User: How does a nanobody hold on to a surface where greasy side chains lie among acidic and polar ones, spread over helices and a proline-containing tail? That is the problem posed by this site on a DUF4942 domain-containing protein from Gammaproteobacteria.

Target: MIIEQFINEKITQIRAYITAVINHSLHYTELDKFVENTMAEWTLLQVSDETPNNARERVFWHIMHELSLHSANELDYDLYLKSEISTCLEFFSGTGSYPIDCIGWRPIP

Starting nanobody: QVQLVESGGGLVQPGGSLRLSCAASGFFKKFLLFNWYRQVPGQGLEWVTSIGDSGEEFYADSVKGRFTVSRDNPKSTVSLQMNSLKPEDTGVYYCMALSRLRFWKRHWGQGTQVTVSS

Reply: In general, it must cover nonpolar surface without stranding polar groups away from water, and the starting nanobody has no reliably predicted way of docking. All structures and outcomes here are computed, with each verdict resting on a model's score for the interface and none on an experiment. Numbering runs sequentially along each chain, without an antibody scheme, and each trial is compared with the baseline, the best design so far.

User: What does Arg102Tyr/Phe103Arg do in CDR3?

Reply: Predicted affinity rises sharply, and this becomes the baseline. A defined pose appears, in which binder Arg103 forms a salt bridge with target Glu50, lies against Trp105 and Ile108, and hydrogen-bonds to the target backbone at Arg106 and Ile108. Binder Tyr102 only grazes Ile108. The arginine looks the larger contributor, but the edits are not tested apart.

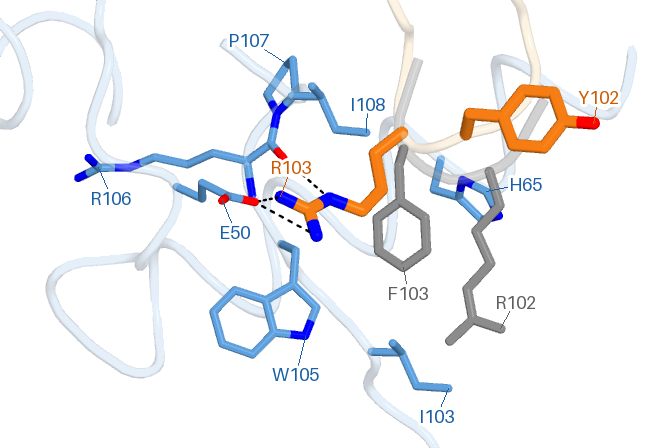
Arg102Tyr/Phe103Arg near target Glu50, Trp105 and Ile108, with old side chains gray, new ones orange and target residues blue. Dashes in these pictures mark polar contacts in a single prediction; the text follows the consensus of the predictions, so the two can differ.

User: And Gly52Leu/Tyr102Arg/Arg106Ser, across CDR2 and CDR3?

Reply: The calculation strongly disfavors it. In the baseline, binder Arg106 rests on target Thr43 and hydrogen-bonds to the Ile108 backbone, while Gly52 and Tyr102 hardly reach the target. The variant cannot be placed reliably, so its contacts cannot identify the cause.

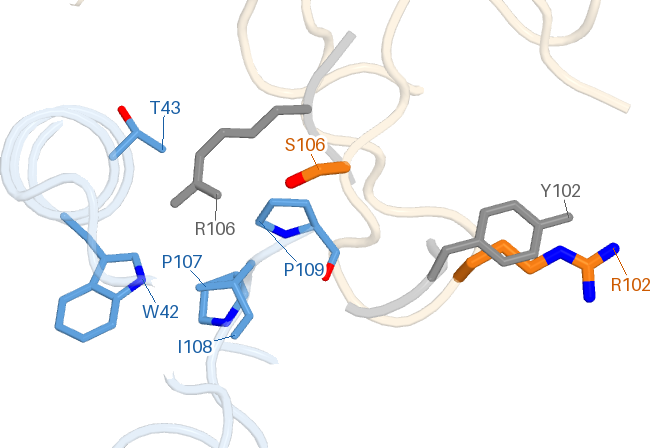
Tyr102Arg/Arg106Ser beside target Thr43, Ile108 and Pro109.

User: What about Leu98Trp/Trp104Met/Arg106Ser, all in CDR3?

Reply: It is superior by the score, and all three edits carry forward. Where binder Leu98 meets only target Met39, Trp98 also reaches Trp42, Pro107, Ile108 and Pro109 and hydrogen-bonds to Thr43. Its broad indole plausibly bridges helix and tail. Binder Met104 keeps the old tryptophan's packing partners but loses its hydrogen bond to target Ser68. Binder Ser106 retains the bond to the Ile108 backbone and adds contact with Pro109, while binder Arg103 lets go of Ile108.

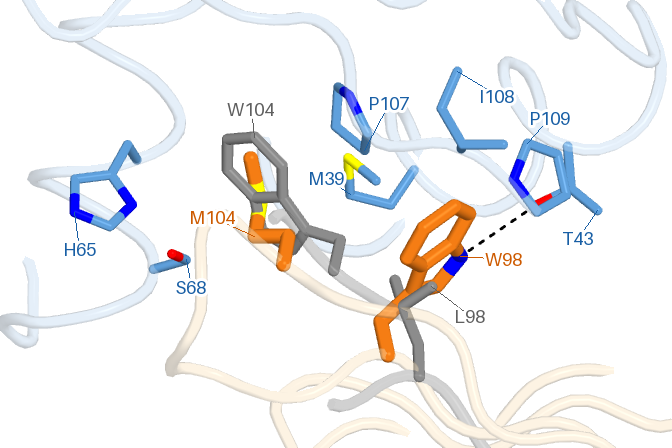
Leu98Trp/Trp104Met among target Met39, Thr43, Ser68 and Pro107.

User: How does Trp98Leu/Arg100Leu/Met104Phe fare in that loop?

Reply: Predicted affinity falls steeply, and no dependable pose remains. The edits remove the indole, take away binder Arg100's hydrogen bond to the target Ser68 backbone, and put a rigid ring where flexible methionine lies against target Trp61 and Met64. Any of these could contribute.

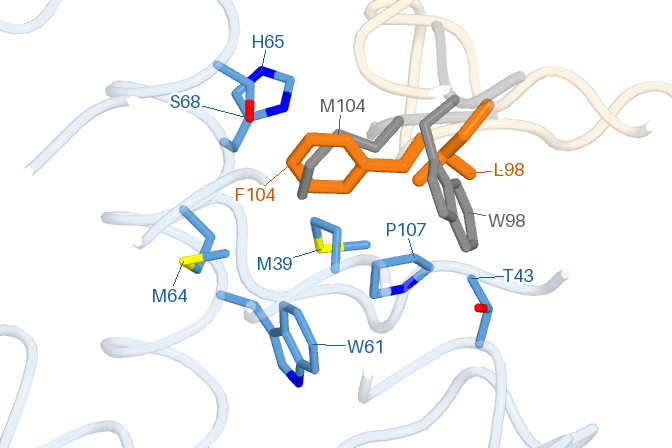
Trp98Leu/Met104Phe with target Met39, Thr43, Trp61 and Met64.

User: What happens with Gly52Lys/Phe58Trp in CDR2?

Reply: It is far inferior by the score. Binder Lys52 lies against target Glu36 without forming a salt bridge. Binder Phe58 covers target Lys33, Glu36 and Asn37, whereas Trp58 merely brushes Asn37, so lost packing may outweigh what the lysine adds.

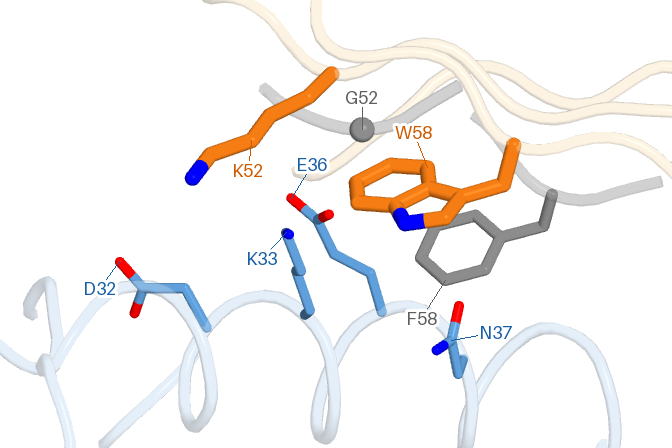
Gly52Lys/Phe58Trp near target Lys33, Glu36 and Asn37.

User: And Leu33Ile/Gly52Leu, in CDR1 and CDR2?

Reply: The calculation disfavors this pair. The pose shifts, and binder residue 33 leaves target Glu36, Met39 and Ala40 for Ser68, while Leu52 scarcely reaches Glu36. Binder Trp98 loses its hydrogen bond to Thr43, and binder Glu56 and Lys64 approach like charges on target Asp32 and Lys33. Isoleucine's branching near the backbone may fit poorly here.

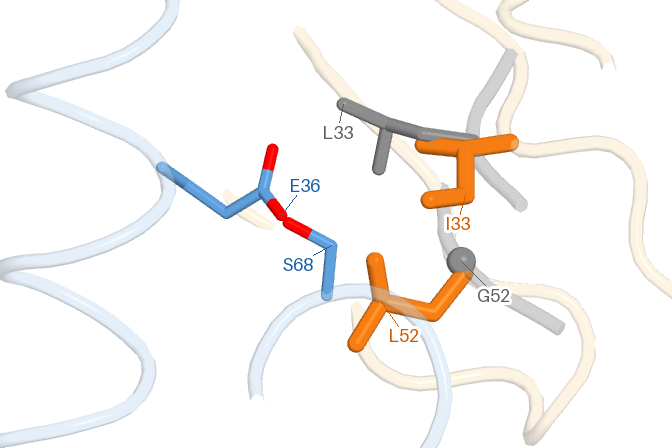
Leu33Ile/Gly52Leu with target Glu36 and Ser68, the old binder overlaid on the new pose.

User: What does Gly52Leu/Arg103Met give, in CDR2 and CDR3?

Reply: Predicted affinity rises, making this the baseline. Binder Leu52 now rests on target Glu36 and Asn37, where glycine offers almost no contact. Binder Met103 keeps the arginine's packing on target Trp105, gives up target Ile103, and hydrogen-bonds through its backbone to His65. These gains may offset binder Asp53 coming close to the like-charged Glu36. Leu52 also appears in disfavored variants, so the credit belongs to the pair.

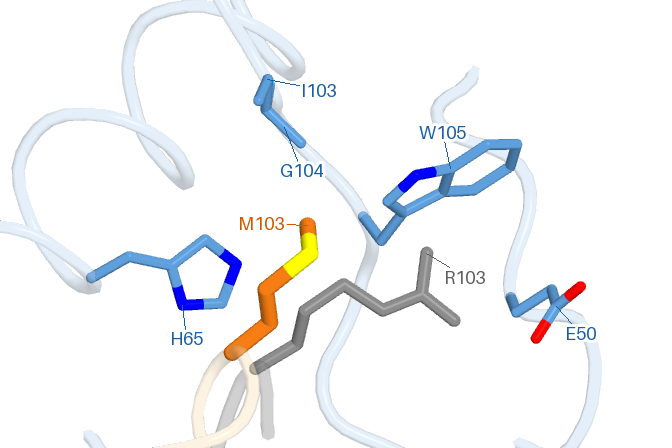
Arg103Met beside target His65, Ile103 and Trp105.

User: How about Phe58Tyr/Trp98Ile/Met104Phe, in the same two loops?

Reply: It is heavily disfavored by the calculation, with no credible docking. Binder Phe58 by now only skims the target, while Trp98 and Met104 both engage target Met39 and Pro107. Disturbing that core seems the likelier cause.

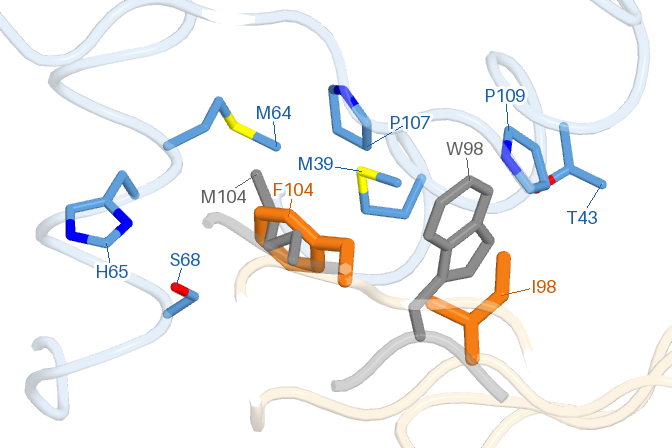
Trp98Ile/Met104Phe among target Met39, Thr43, His65 and Pro107.

User: And Asp53Ser/Phe58Glu/Met104Leu, again in CDR2 and CDR3?

Reply: Predicted affinity is essentially unchanged, so the baseline stays. Binder Ser53 replaces the charge conflict at target Glu36 with a hydrogen bond, Glu58 only grazes target Leu44, and Leu104 keeps the methionine's partners except target Trp61. However, binder Ser54 and Arg100 lose their backbone hydrogen bonds, so gains and losses may cancel.

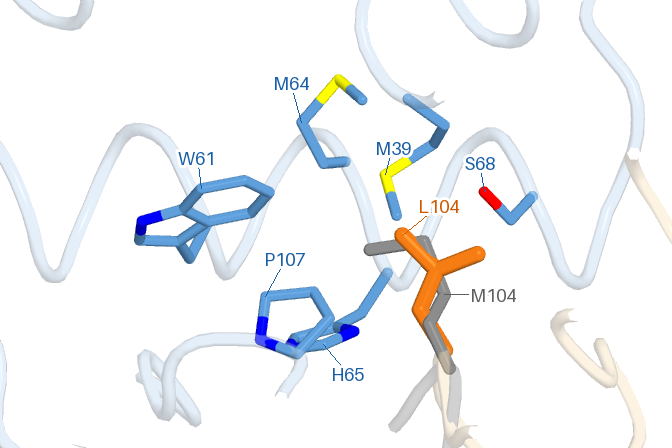
Met104Leu with target Met39, Trp61, Met64 and His65.

User: Leu33Phe/Leu52Arg/Arg100Asn alters each CDR. What follows?

Reply: It is about level by the score and is not kept. In a shifted pose, binder Arg52 forms salt bridges with target Asp32 and Glu36, and residue 33 moves from target Ala40 to Glu36. Binder Asn100 has no lasting contact, forfeiting the bond to Ser68. The new charge pairs seem only to compensate for what is lost.

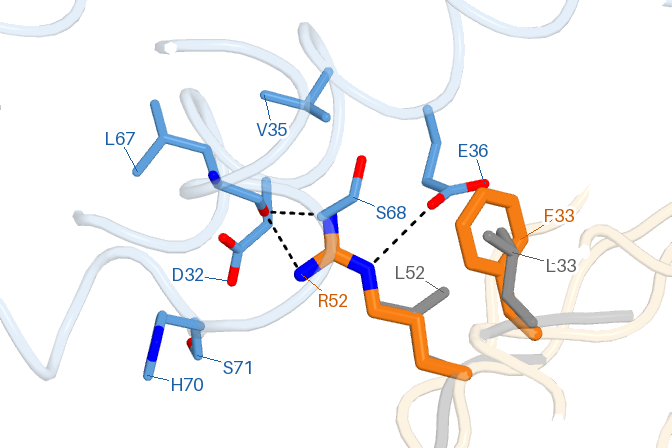
Leu33Phe/Leu52Arg near target Asp32, Glu36 and Ser68, the old binder overlaid on the new pose.

User: What of Leu52Tyr/Trp98Leu/Arg100Pro, in CDR2 and CDR3?

Reply: Predicted affinity falls a long way, and the placement becomes uncertain. Leucine cannot supply binder Trp98's hydrogen bond to target Thr43, proline may distort the backbone that meets Ser68, and tyrosine adds bulk near Glu36. Their effects cannot be separated.

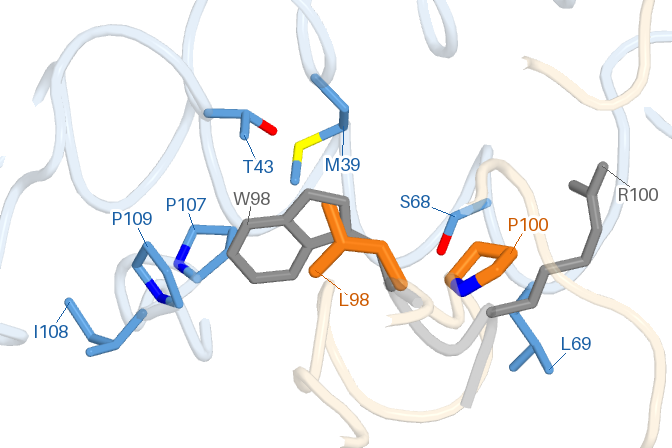
Trp98Leu/Arg100Pro overlaid on the earlier pose, with target Met39, Thr43 and Ser68.

User: And Leu32Ile/Asn35Ile/Asp53Lys, in CDR1 and CDR2?

Reply: By the score, it is much inferior. Binder Leu32 nestles among target Val35, Glu36, Met39 and Ser68, but Ile32 only skims Glu36 and Met39, suggesting that shape matters as well as greasiness. Binder Ile35 gains packing on Thr43, while Lys53 loses the backbone bond to Glu36 and forms no salt bridge.

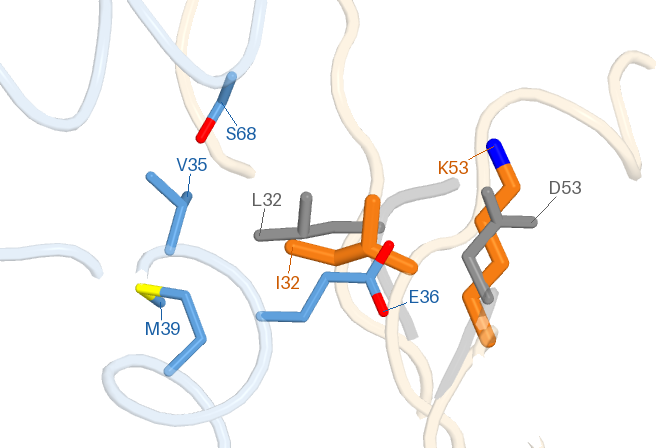
Leu32Ile/Asp53Lys beside target Val35, Glu36, Met39 and Ser68.

User: What does Asn35Lys/Ser54Arg do in those loops?

Reply: The calculation disfavors it strongly and finds no trustworthy pose. In the baseline, binder Asn35 just reaches target Thr43, and Ser54 bonds through its backbone to Glu36. Long, charged replacements might be hard to accommodate, though the contacts do not establish this.

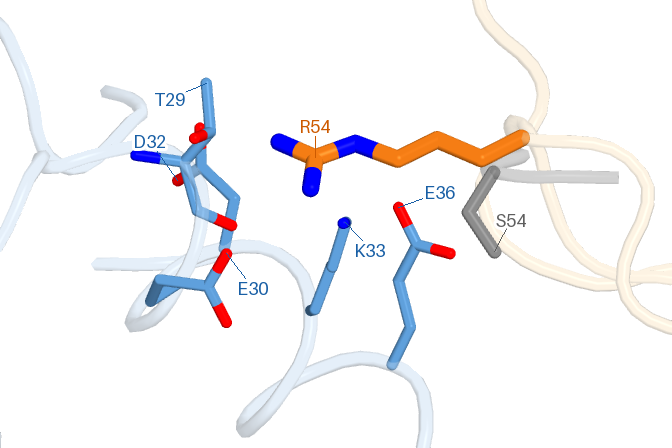
Ser54Arg overlaid on the earlier pose, near target Asp32, Lys33 and Glu36.

User: How does Met96Val/Trp98Ile/Met103Asn fare in CDR3?

Reply: There is a large fall in predicted affinity, with no clear docking. Binder Met96 and Trp98 both lean on target Pro109 in the baseline, and Met103 leans on Trp105. Shortening all three probably strips away much of the cover over the target's tail.

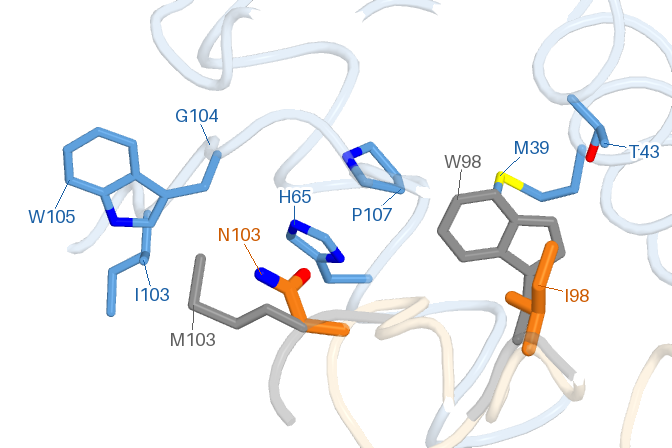
Trp98Ile/Met103Asn overlaid on the earlier pose, with target Met39, Thr43 and Trp105.

User: And Leu32Thr/Arg100Ser, in CDR1 and CDR3?

Reply: This pair is far inferior by the score. Binder Ser100 still hydrogen-bonds to target Ser68, but Thr32 retains only a glancing contact with Glu36, and binder Ser54 loses its bond there. Losing the leucine's nonpolar packing is the more plausible explanation.

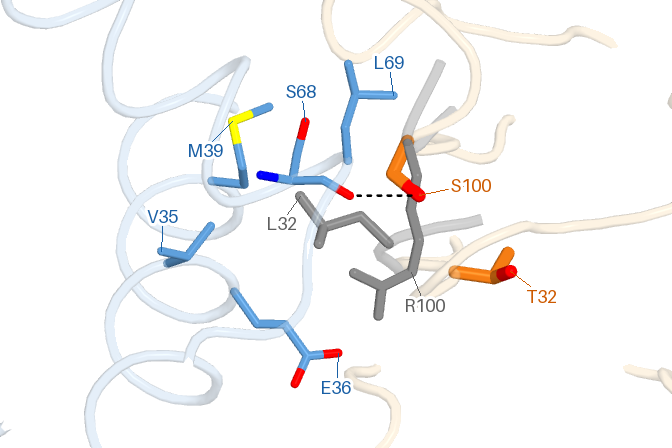
Leu32Thr/Arg100Ser among target Val35, Glu36, Met39 and Ser68.

User: What about Phe58Leu/Tyr102Arg, in CDR2 and CDR3?

Reply: Predicted affinity falls. Binder residue 58 remains marginal, and Arg102 reaches target Ile103 where tyrosine has no stable partner. Yet binder Arg100 loses its bond to Ser68 and Met104 leaves target Trp61, despite gaining a backbone bond to His65. The cost may lie in a rearranged CDR3.

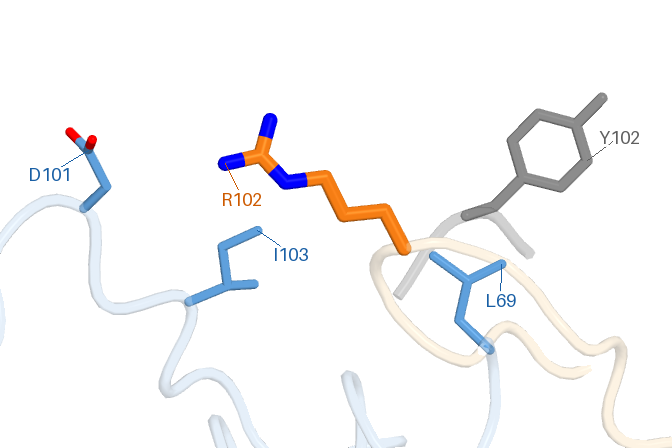
Tyr102Arg near target Leu69, Asp101 and Ile103, the old binder overlaid on the new pose.

User: What comes of Leu33Tyr/Asp53Tyr, in CDR1 and CDR2?

Reply: It is strongly disfavored by the calculation. The nanobody shifts, its residue 33 trading target Ala40 for Glu36 and Met39, while its Tyr53 finds no steady partner. The backbone bonds from binder positions 53 and 54 to Glu36 vanish, as does framework Trp47's contact with target Leu44. New contacts elsewhere apparently do not compensate.

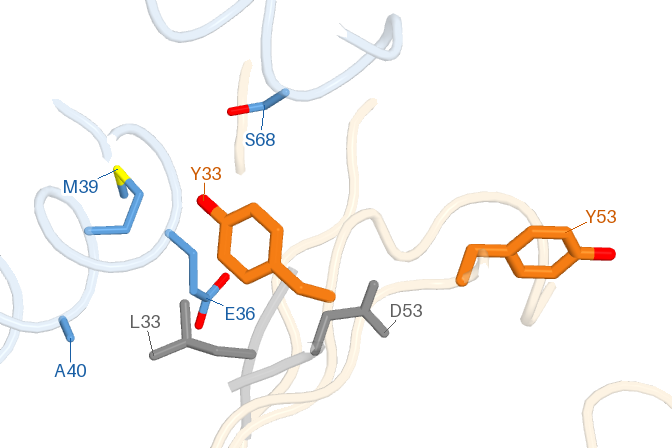
Leu33Tyr/Asp53Tyr with target Glu36, Met39 and Ala40.

User: And Leu52Val/Arg100Met, in CDR2 and CDR3?

Reply: It is inferior by the score. The binder's shorter Val52 keeps target Glu36 but misses Asn37, and Met100 brushes target Ser68 and Leu69 without the backbone hydrogen bond. Binder Met103 also leaves Trp105, so several modest losses may add up.

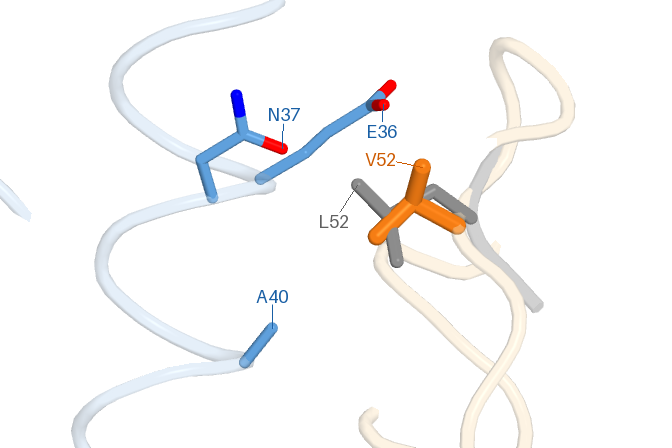
Leu52Val beside target Glu36, Asn37 and Ala40.

User: How does Leu52Trp/Phe58Arg/Arg100Met compare, in the same loops?

Reply: Predicted affinity falls sharply. Binder Trp52 adds packing on target Ala40 and a hydrogen bond to Asn37, but Arg58 has no consistent contact, and Met100 meets target Ser68 without a hydrogen bond. Binder Asp53 and Ser54 lose their backbone bonds to Glu36, perhaps because the bulky indole displaces the loop.

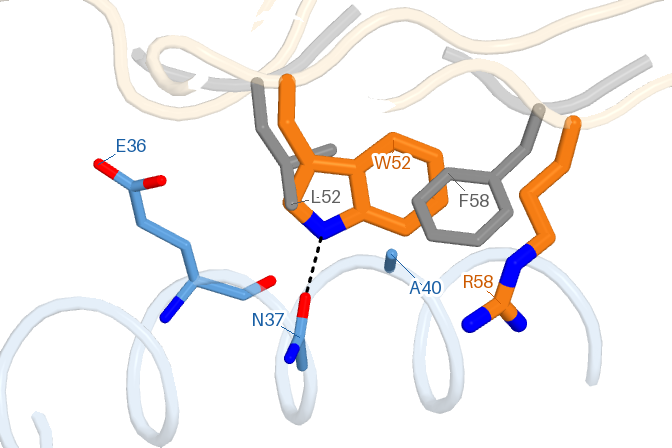
Leu52Trp/Phe58Arg near target Glu36, Asn37 and Ala40.

User: Which design is best overall?

Reply: The one carrying Gly52Leu/Leu98Trp/Arg102Tyr/Phe103Met/Trp104Met/Arg106Ser. It is far superior to the start by the score, and its interface is confidently predicted.

Final nanobody: QVQLVESGGGLVQPGGSLRLSCAASGFFKKFLLFNWYRQVPGQGLEWVTSILDSGEEFYADSVKGRFTVSRDNPKSTVSLQMNSLKPEDTGVYYCMAWSRLYMMKSHWGQGTQVTVSS

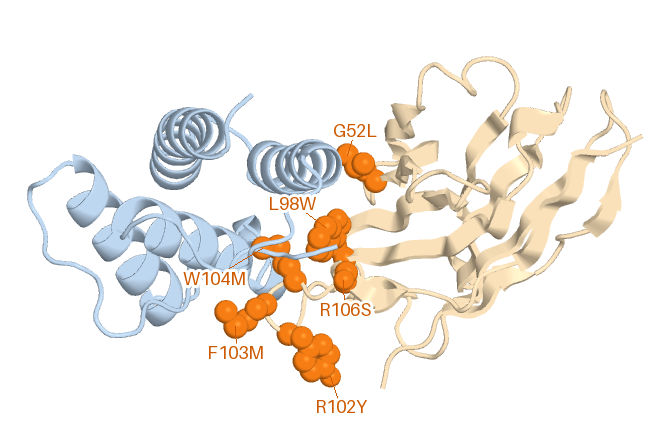
The whole final complex, with the target pale blue, the binder pale orange and side chains that differ from the start as orange spheres.

User: So what does this target want from a binder?

Reply: The predictions favor a largely nonpolar CDR3 spanning the target's helices and tail. Binder Trp98 offers a broad ring to target Met39, Pro107, Ile108 and Pro109, plus a hydrogen bond to Thr43. Binder position 104 suits a flexible nonpolar chain against target Met39, Trp61 and Met64, with leucine tolerated in one combination. Binder Met96, Met103, Ser106 and framework Trp108 cover more of the tail.

Along the helices, they favor leucines at binder positions 32, 33 and 52, with framework Trp47 on target Leu44. They also favor loop shapes that preserve backbone hydrogen bonds from binder positions 53 and 54 to target Glu36, from 100 to Ser68 and from 103 to His65.

The calculation disfavors every combination that shrinks binder Trp98, puts phenylalanine at 104 or replaces Leu32 with a beta-branched residue. Adding positive charge to CDR2 brings no predicted gain despite the acidic target residues nearby, and large rings at binder positions 52 or 53 accompany steep predicted losses. Because every trial combines edits, these preferences for single positions remain inferences.